Minibinder variants against redox-active disulfide protein 2

The target is a bacterial protein, redox-active disulfide protein 2, or possibly one domain of it. Its site centres on the C-terminal helix, which mixes hydrophobic side chains with arginines, and extends to an acidic loop and the adjoining strand.

Target sequence: MRIDILCKPDCGGRCYTTLSNVRQALDQMRLDAEVHLYQDPRKLIDNRVYVTPALILDDVVRISGRVPEVVEIKALVAERARFIRRLRDAV

Starting minibinder, 91 residues: SSPSSMSLKELIREIGRVTERLMRRARRGPVSRSEARRTFRRILAAIEELERRGILKKIVKELEDQINSGFNPQYLSDAKELVKILEEKQQ

Predicted complex (target, then binder):
């Protein structure tokens, strides 16, 4: 599981609040995931993201244009973790 | 060639190659409904063959129900995760 946070260079505190909320959500769930923070305009273009901060979960933009709440991140991560578990059990 | 004539490695590679190609294509602009459907049919055909061989339990029904909605990056994310799991199981 991979979480990418896309920000503008000028996103400031909202960018780091998003990162902090992601880390807090994963810690509360006792779940490991790759977490990457990007302040690179090219990442915005490549992902067709026009409003920031944006949260990308396994290559899918789930939230953009606002700081996601910890409870909201936990719901997204839990849904993805359940799907991955089902997929592993199907193999 | 049809999926029934492919080795396990070839099927995994087919799913992965087609998925990555469409992901790269989608970065350049919108993907038409017909292009997305053709690509997903190739992926689903390979997955169905894995099910027929007993390598993958029957889960394709849940994925098939989403194919007719047009381009959805969630299907590519799911296919990418499936390839990752299949490759891990072969190591």
């Amino acid at each position: 599981m991979r979480i990418d946070i896309l920000c503008k260079p000028d996103c400031g505190g909202r960018c780091y609040t998003t990162l902090s909320n992601v880390r807090q959500a994963l810690d509360q769930m006792r779940l490991d995931a790759e977490v990457h923070l990007y302040q690179d305009p090219r990442k915005l273009i490549d992902n067709r993201v026009y409003v920031t901060p944006a949260l990308i979960l396994d290559d899918v933009v789930r939230i953009s244009g606002r700081v996601p709440e910890v409870v909201e991140i936990k719901a997204l991560v839990a849904e993805r973790a359940r799907f991955i578990r089902r997929l592993r059990d199907a193999v | 060639s049809s999926p029934s004539s492919m080795s396990l490695k070839e099927l995994i590679r087919e799913i992965g190659r087609v998925t990555e190609r469409l992901m790269r294509r989608a970065r350049r602009g919108p993907v038409s409904r017909s292009e997305a459907r053709r690509t997903f049919r190739r992926i689903l055909a390979a997955i169905e063959e894995l099910e027929r061989r007993g390598i993958l339990k029957k889960i394709v029904k849940e994925l098939e129900d989403q194919i007719n909605s047009g381009f959805n990056p969630q299907y590519l994310s799911d296919a990418k995760e499936l390839v990752k799991i299949l490759e891990e199981k072969q190591q």

At the start, binder helix 4 supplies most of the interface. Its early turns meet target D58, D59 and R80, while its later turns lie against target L87, R88 and V91. All structures here are predictions, and every effect on binding is computed from them rather than measured. Target residues are always labelled as such, and all others belong to the binder.

1. Under I55→E and S77→V, the predicted affinity moves sharply downward. Loop residue I55 only grazes target A90 and V91, whereas S77 in helix 4 hydrogen-bonds to target R80 and the backbone of target D58. The variant cannot be placed reliably on the target. Valine lacks serine's hydroxyl and glutamate brings charge near a nonpolar patch, so either mutation could be responsible.

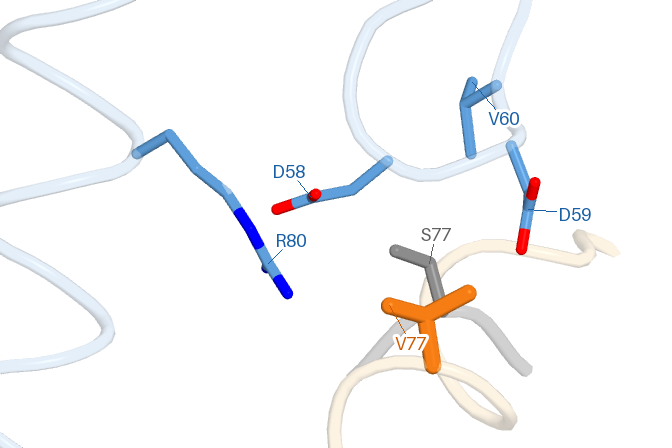
S77→V beside target D58, D59, V60 and R80, with the old side chain in gray, the new one in orange and target residues in blue. Only one of the repeated predictions is pictured each time, with dashes for its possible hydrogen bonds; some don't hold up in repeat predictions, and the text doesn't count them.

2. The model suggests that L82→Y leaves affinity far lower than before. L82, in helix 4, rests against target L87, and with tyrosine no dependable complex emerges. The larger ring with its polar tip probably does not fit this leucine-to-leucine contact.

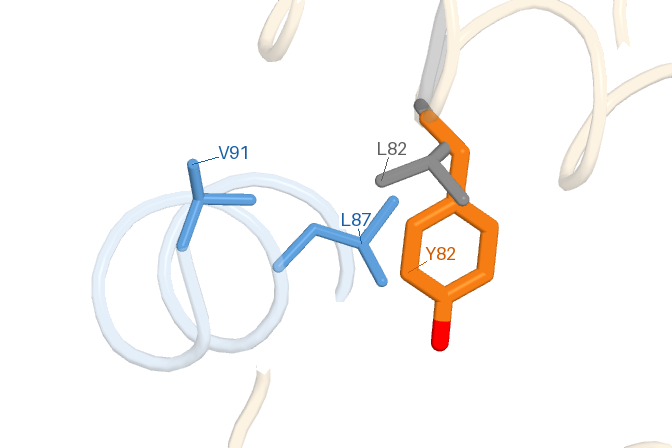
L82→Y with target L87 and V91.

3. Carrying P73→L, the binder is essentially unchanged in predicted binding. Proline, early in helix 4, sits against V60 on the target strand, while leucine only brushes it. This contact appears to matter little, and the starting design stays.

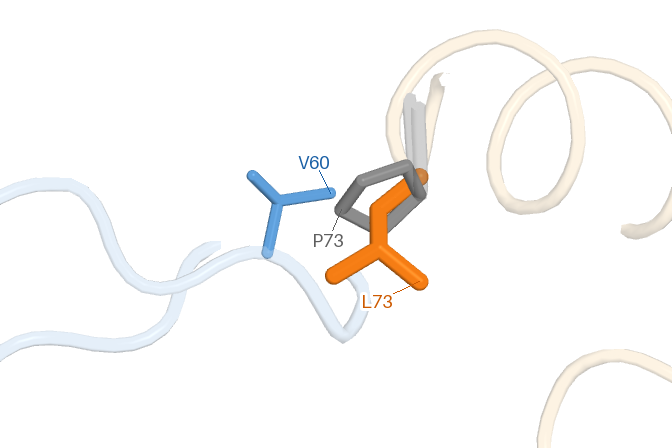
P73→L with target V60.

4. For the E88→D variant, we'd expect binding on par with the best design so far. E88, late in helix 4, forms a salt bridge with target R88, but the shorter aspartate makes no lasting contact. The bridge seems dispensable. With nothing gained, E88 is kept.

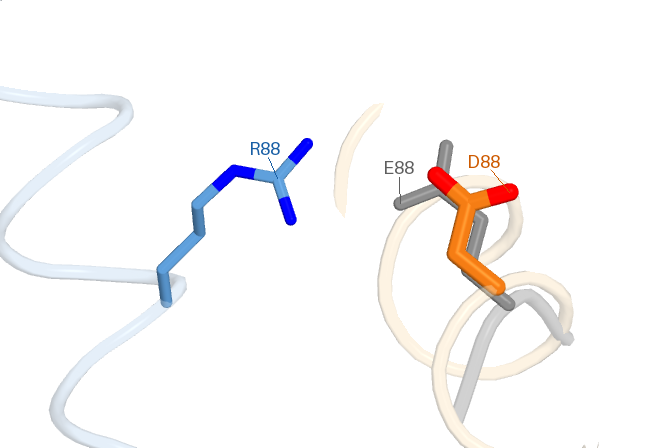
Binder E88→D with target R88.

5. Bearing L86→F and E88→Y, both in helix 4, the binder is predicted to bind far less strongly. Phenylalanine touches target V91 as leucine does, and tyrosine gives up the bridge to target R88. Variant 4 loses that bridge harmlessly, so aromatic bulk is a likelier cause, though the contacts do not show at which position.

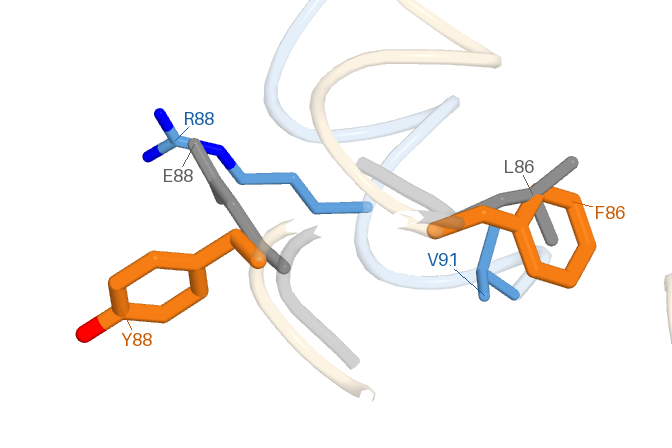
L86→F and E88→Y with target R88 and V91.

6. Once K80→E is introduced, the modelled binder holds the target much more loosely. K80 in helix 4 forms a salt bridge with target D59, and glutamate puts a negative charge beside that same aspartate. Exchanging attraction for repulsion plausibly explains the loss.

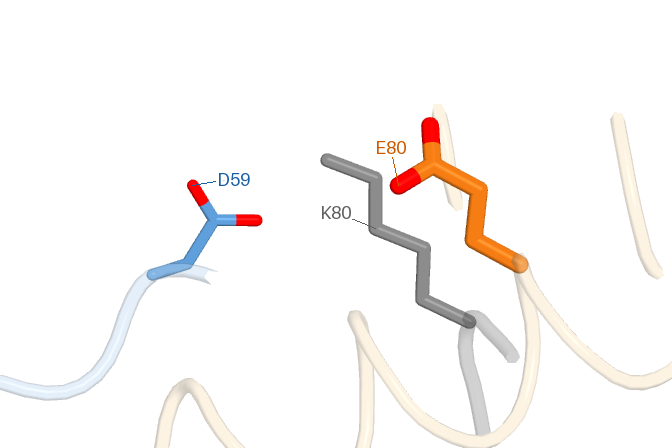
K80→E with target D59.

7. Under D78→H, computed affinity falls steeply. D78 in helix 4 pairs with the charge of target R80 and lies against target F83. The histidine variant has no trustworthy binding arrangement. Its bulkier, mostly neutral ring may be unable to meet the arginine while fitting beside the phenylalanine.

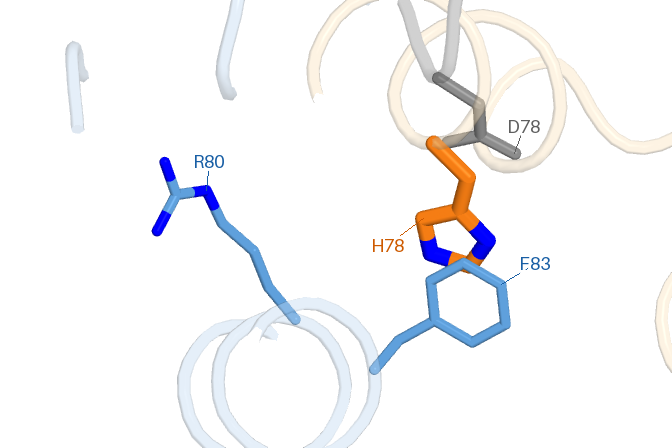
D78→H with target R80 and F83.

8. The model suggests that E48→K leaves affinity higher than before. Neither residue at this helix 2 position touches the target consistently, so the contacts do not explain the gain. An effect on overall charge or on the binder's own fold is possible. This variant becomes the best design so far.

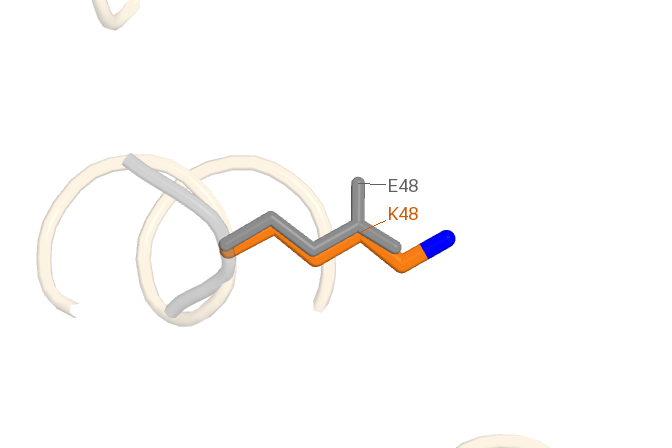
E48→K, with no target residue near enough to draw.

9. Carrying K80→E, now on top of K48, the binder is severely impaired in predicted binding. The bridge to target D59 disappears, and this time E80 finds no stable partner. M23 also leaves target D59, and S77 loses its hydrogen bonding to target R80. New contacts form (P73 with target D59, Q74 with target V60, S77 with target D58) but apparently do not compensate. Lysine is favored in both backgrounds and stays.

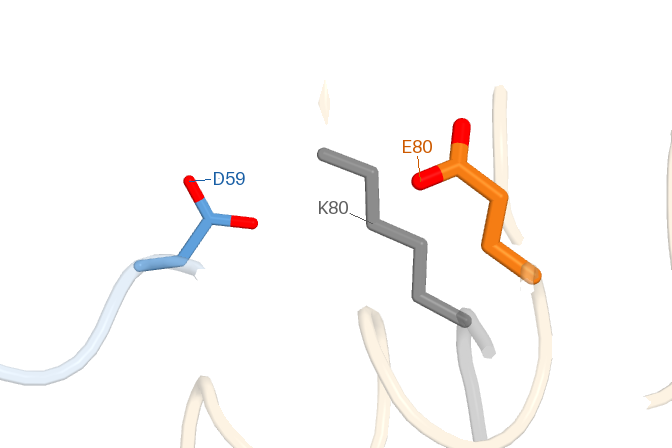
K80→E beside target D59.

10. For the M23→R and I67→E variant, we'd expect binding about level with the best design so far. In helix 1, methionine's contact with target D59 becomes an arginine salt bridge, while P30 loses touch with target R48. Position 67 in helix 3 stays off the interface. The new bridge may add little because K80 already pairs with that aspartate, or the changes may cancel. Neither mutation is kept.

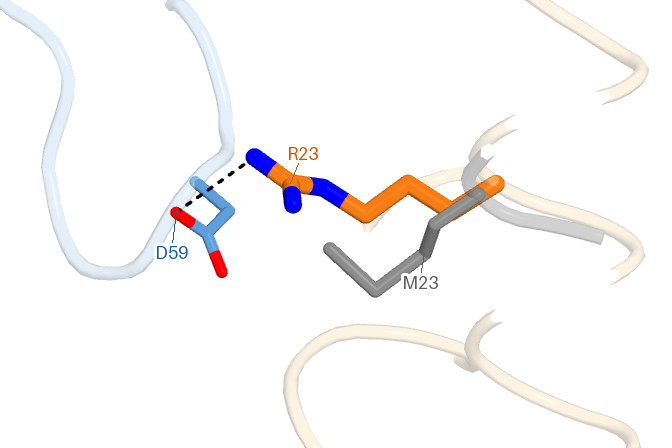
M23→R with target D59.

11. Bearing L86→S, the binder is expected to bind far less strongly. Leucine covers target V91 at the end of the site, and with serine the model finds no convincing placement. A small polar side chain probably removes hydrophobic packing needed by the interface, and perhaps by the binder's fold too.

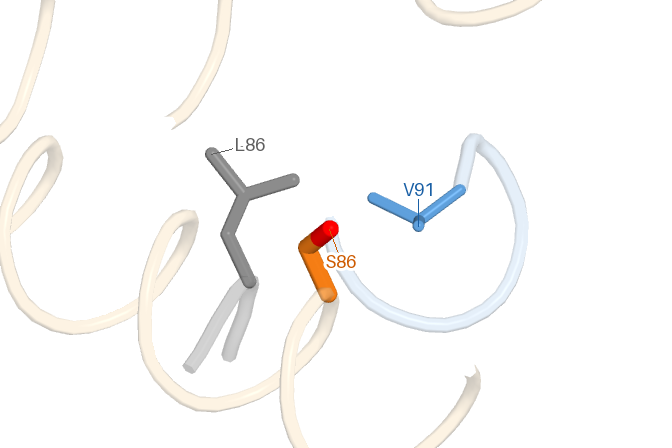
L86→S with target V91.

12. Once E62→K and E81→D are made, predicted binding is much looser. In the best design so far, E62 in helix 3 forms a salt bridge with target R86. E81 in helix 4 lies across target I84 and L87, despite the nearby negative charge of target D58. The variant's position on the target is uncertain. Lysine could repel the arginine and the shorter aspartate could lose packing, but these effects cannot be separated.

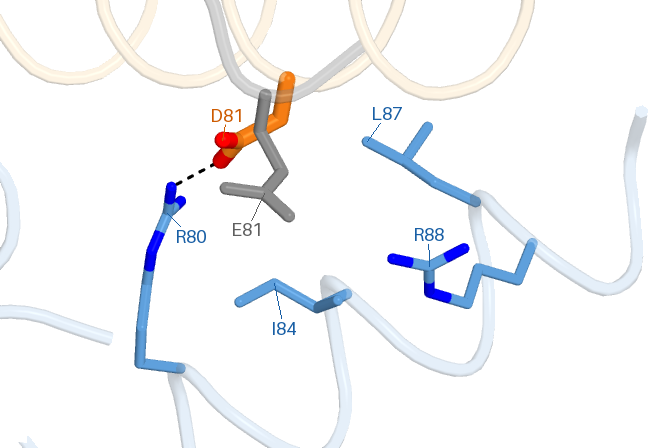
E81→D with target R80, I84, L87 and R88.

13. Under the loop mutations K58→G and I59→M, predicted affinity moves upward. Isoleucine only skims target R86, L87 and A90, whereas the longer, flexible methionine settles against target F83, L87 and A90. Meanwhile L56 ceases to pack against target V91, as does K57 against target A90. Position 58 has no persistent target contact either way. Better hydrophobic coverage is a reasonable explanation, but glycine may help by freeing the loop, so the credit belongs to the pair. Both are carried forward.

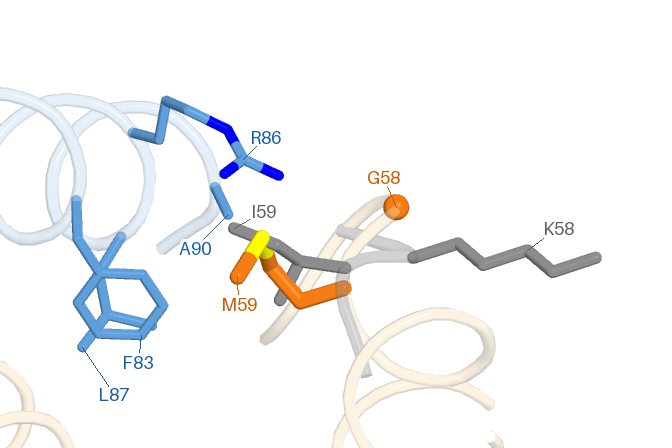
K58→G and I59→M with target F83, R86, L87 and A90.

14. The model suggests that I67→A with Y75→F raises affinity. Neither position, in helices 3 and 4 respectively, makes a sustained target contact before or after. Elsewhere, K89 gains a hydrogen bond to the backbone of target R88, and the S77 backbone loses one to target R80. A subtle repacking of the binder could be involved, though the cause remains unclear. Both mutations are kept.

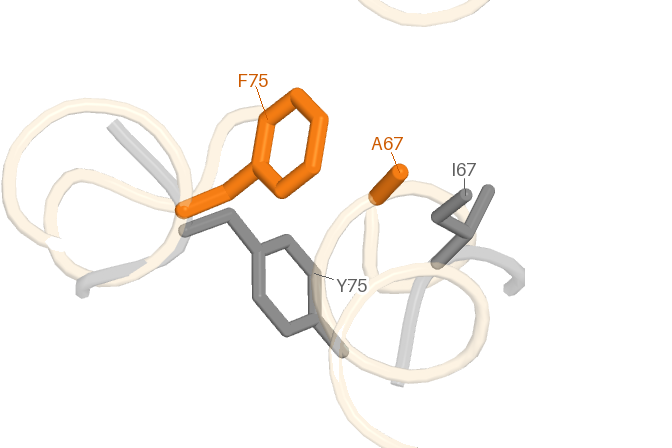
I67→A and Y75→F, with no target residue near enough to draw.

15. Carrying D78→N, the binder is about unchanged in computed binding. Asparagine stays against target F83 and replaces the salt bridge to target R80 with a hydrogen bond. Read alongside variant 7, this suggests that size and hydrogen-bond geometry matter more here than charge. D78 is retained.

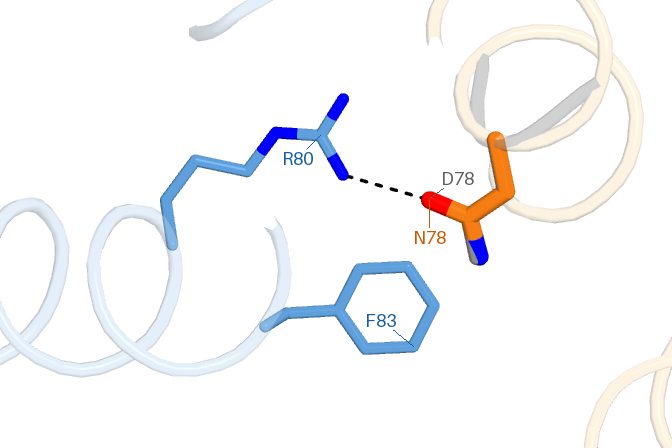
D78→N with target R80 and F83.

16. For the K57→I and L82→D variant, we'd expect binding far weaker than that of the best design so far. Loop residue K57 hydrogen-bonds to target A90, backbone to backbone, and L82 contacts target L87. The variant yields no reliable complex. Isoleucine could in principle keep a backbone bond, so suspicion falls on the charge placed against target L87. That fits the sensitivity seen in variant 2, although L82→D is not tested alone.

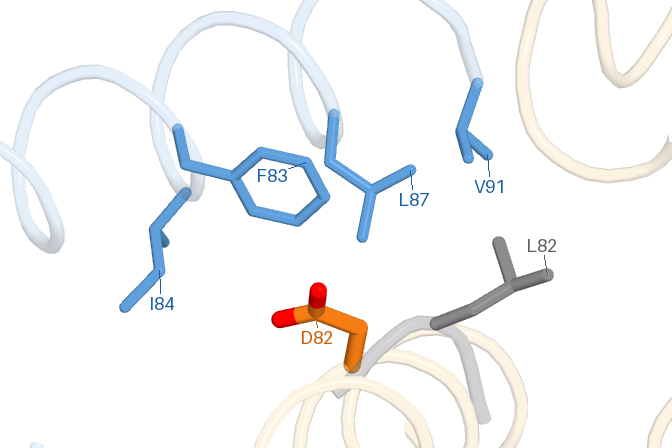
L82→D, overlaid on the earlier design's pose, with target F83, I84, L87 and V91.

The best design overall is variant 14, which carries E48→K, K58→G, I59→M, I67→A and Y75→F. Its interface is modelled with confidence, and its predicted binding is far better than the starting design's.

Final sequence: SSPSSMSLKELIREIGRVTERLMRRARRGPVSRSEARRTFRRILAAIKELERRGILKGMVKELEDQANSGFNPQFLSDAKELVKILEEKQQ

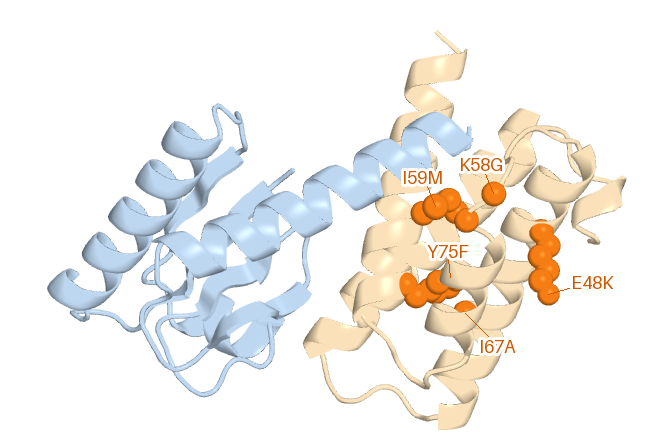
The whole final complex, with the target in pale blue, the binder in pale orange and side chains that differ from the start as orange spheres.

Against this target, the predictions favor aliphatic side chains along the C-terminal helix: L82 on target L87 and L86 on target V91, with the untested I85 alongside. They also favor M59, introduced with G58, reaching across target F83, L87 and A90. Away from the interface, they prefer K48 and the pair A67 and F75, for reasons the contacts leave open.

At the polar part of the site, they favor a positive residue at 80 facing target D59, and a compact hydrogen-bond acceptor, aspartate or asparagine, at 78 facing target R80. S77, E62 and E81 look worth preserving, although each is changed only together with another mutation. Positions 23, 73 and 88 tolerate at least some change. The clearest things to avoid, by these predictions, are an acid at 80, histidine at 78, a small polar residue at 86, and a bulky aromatic or, probably, an acid at 82.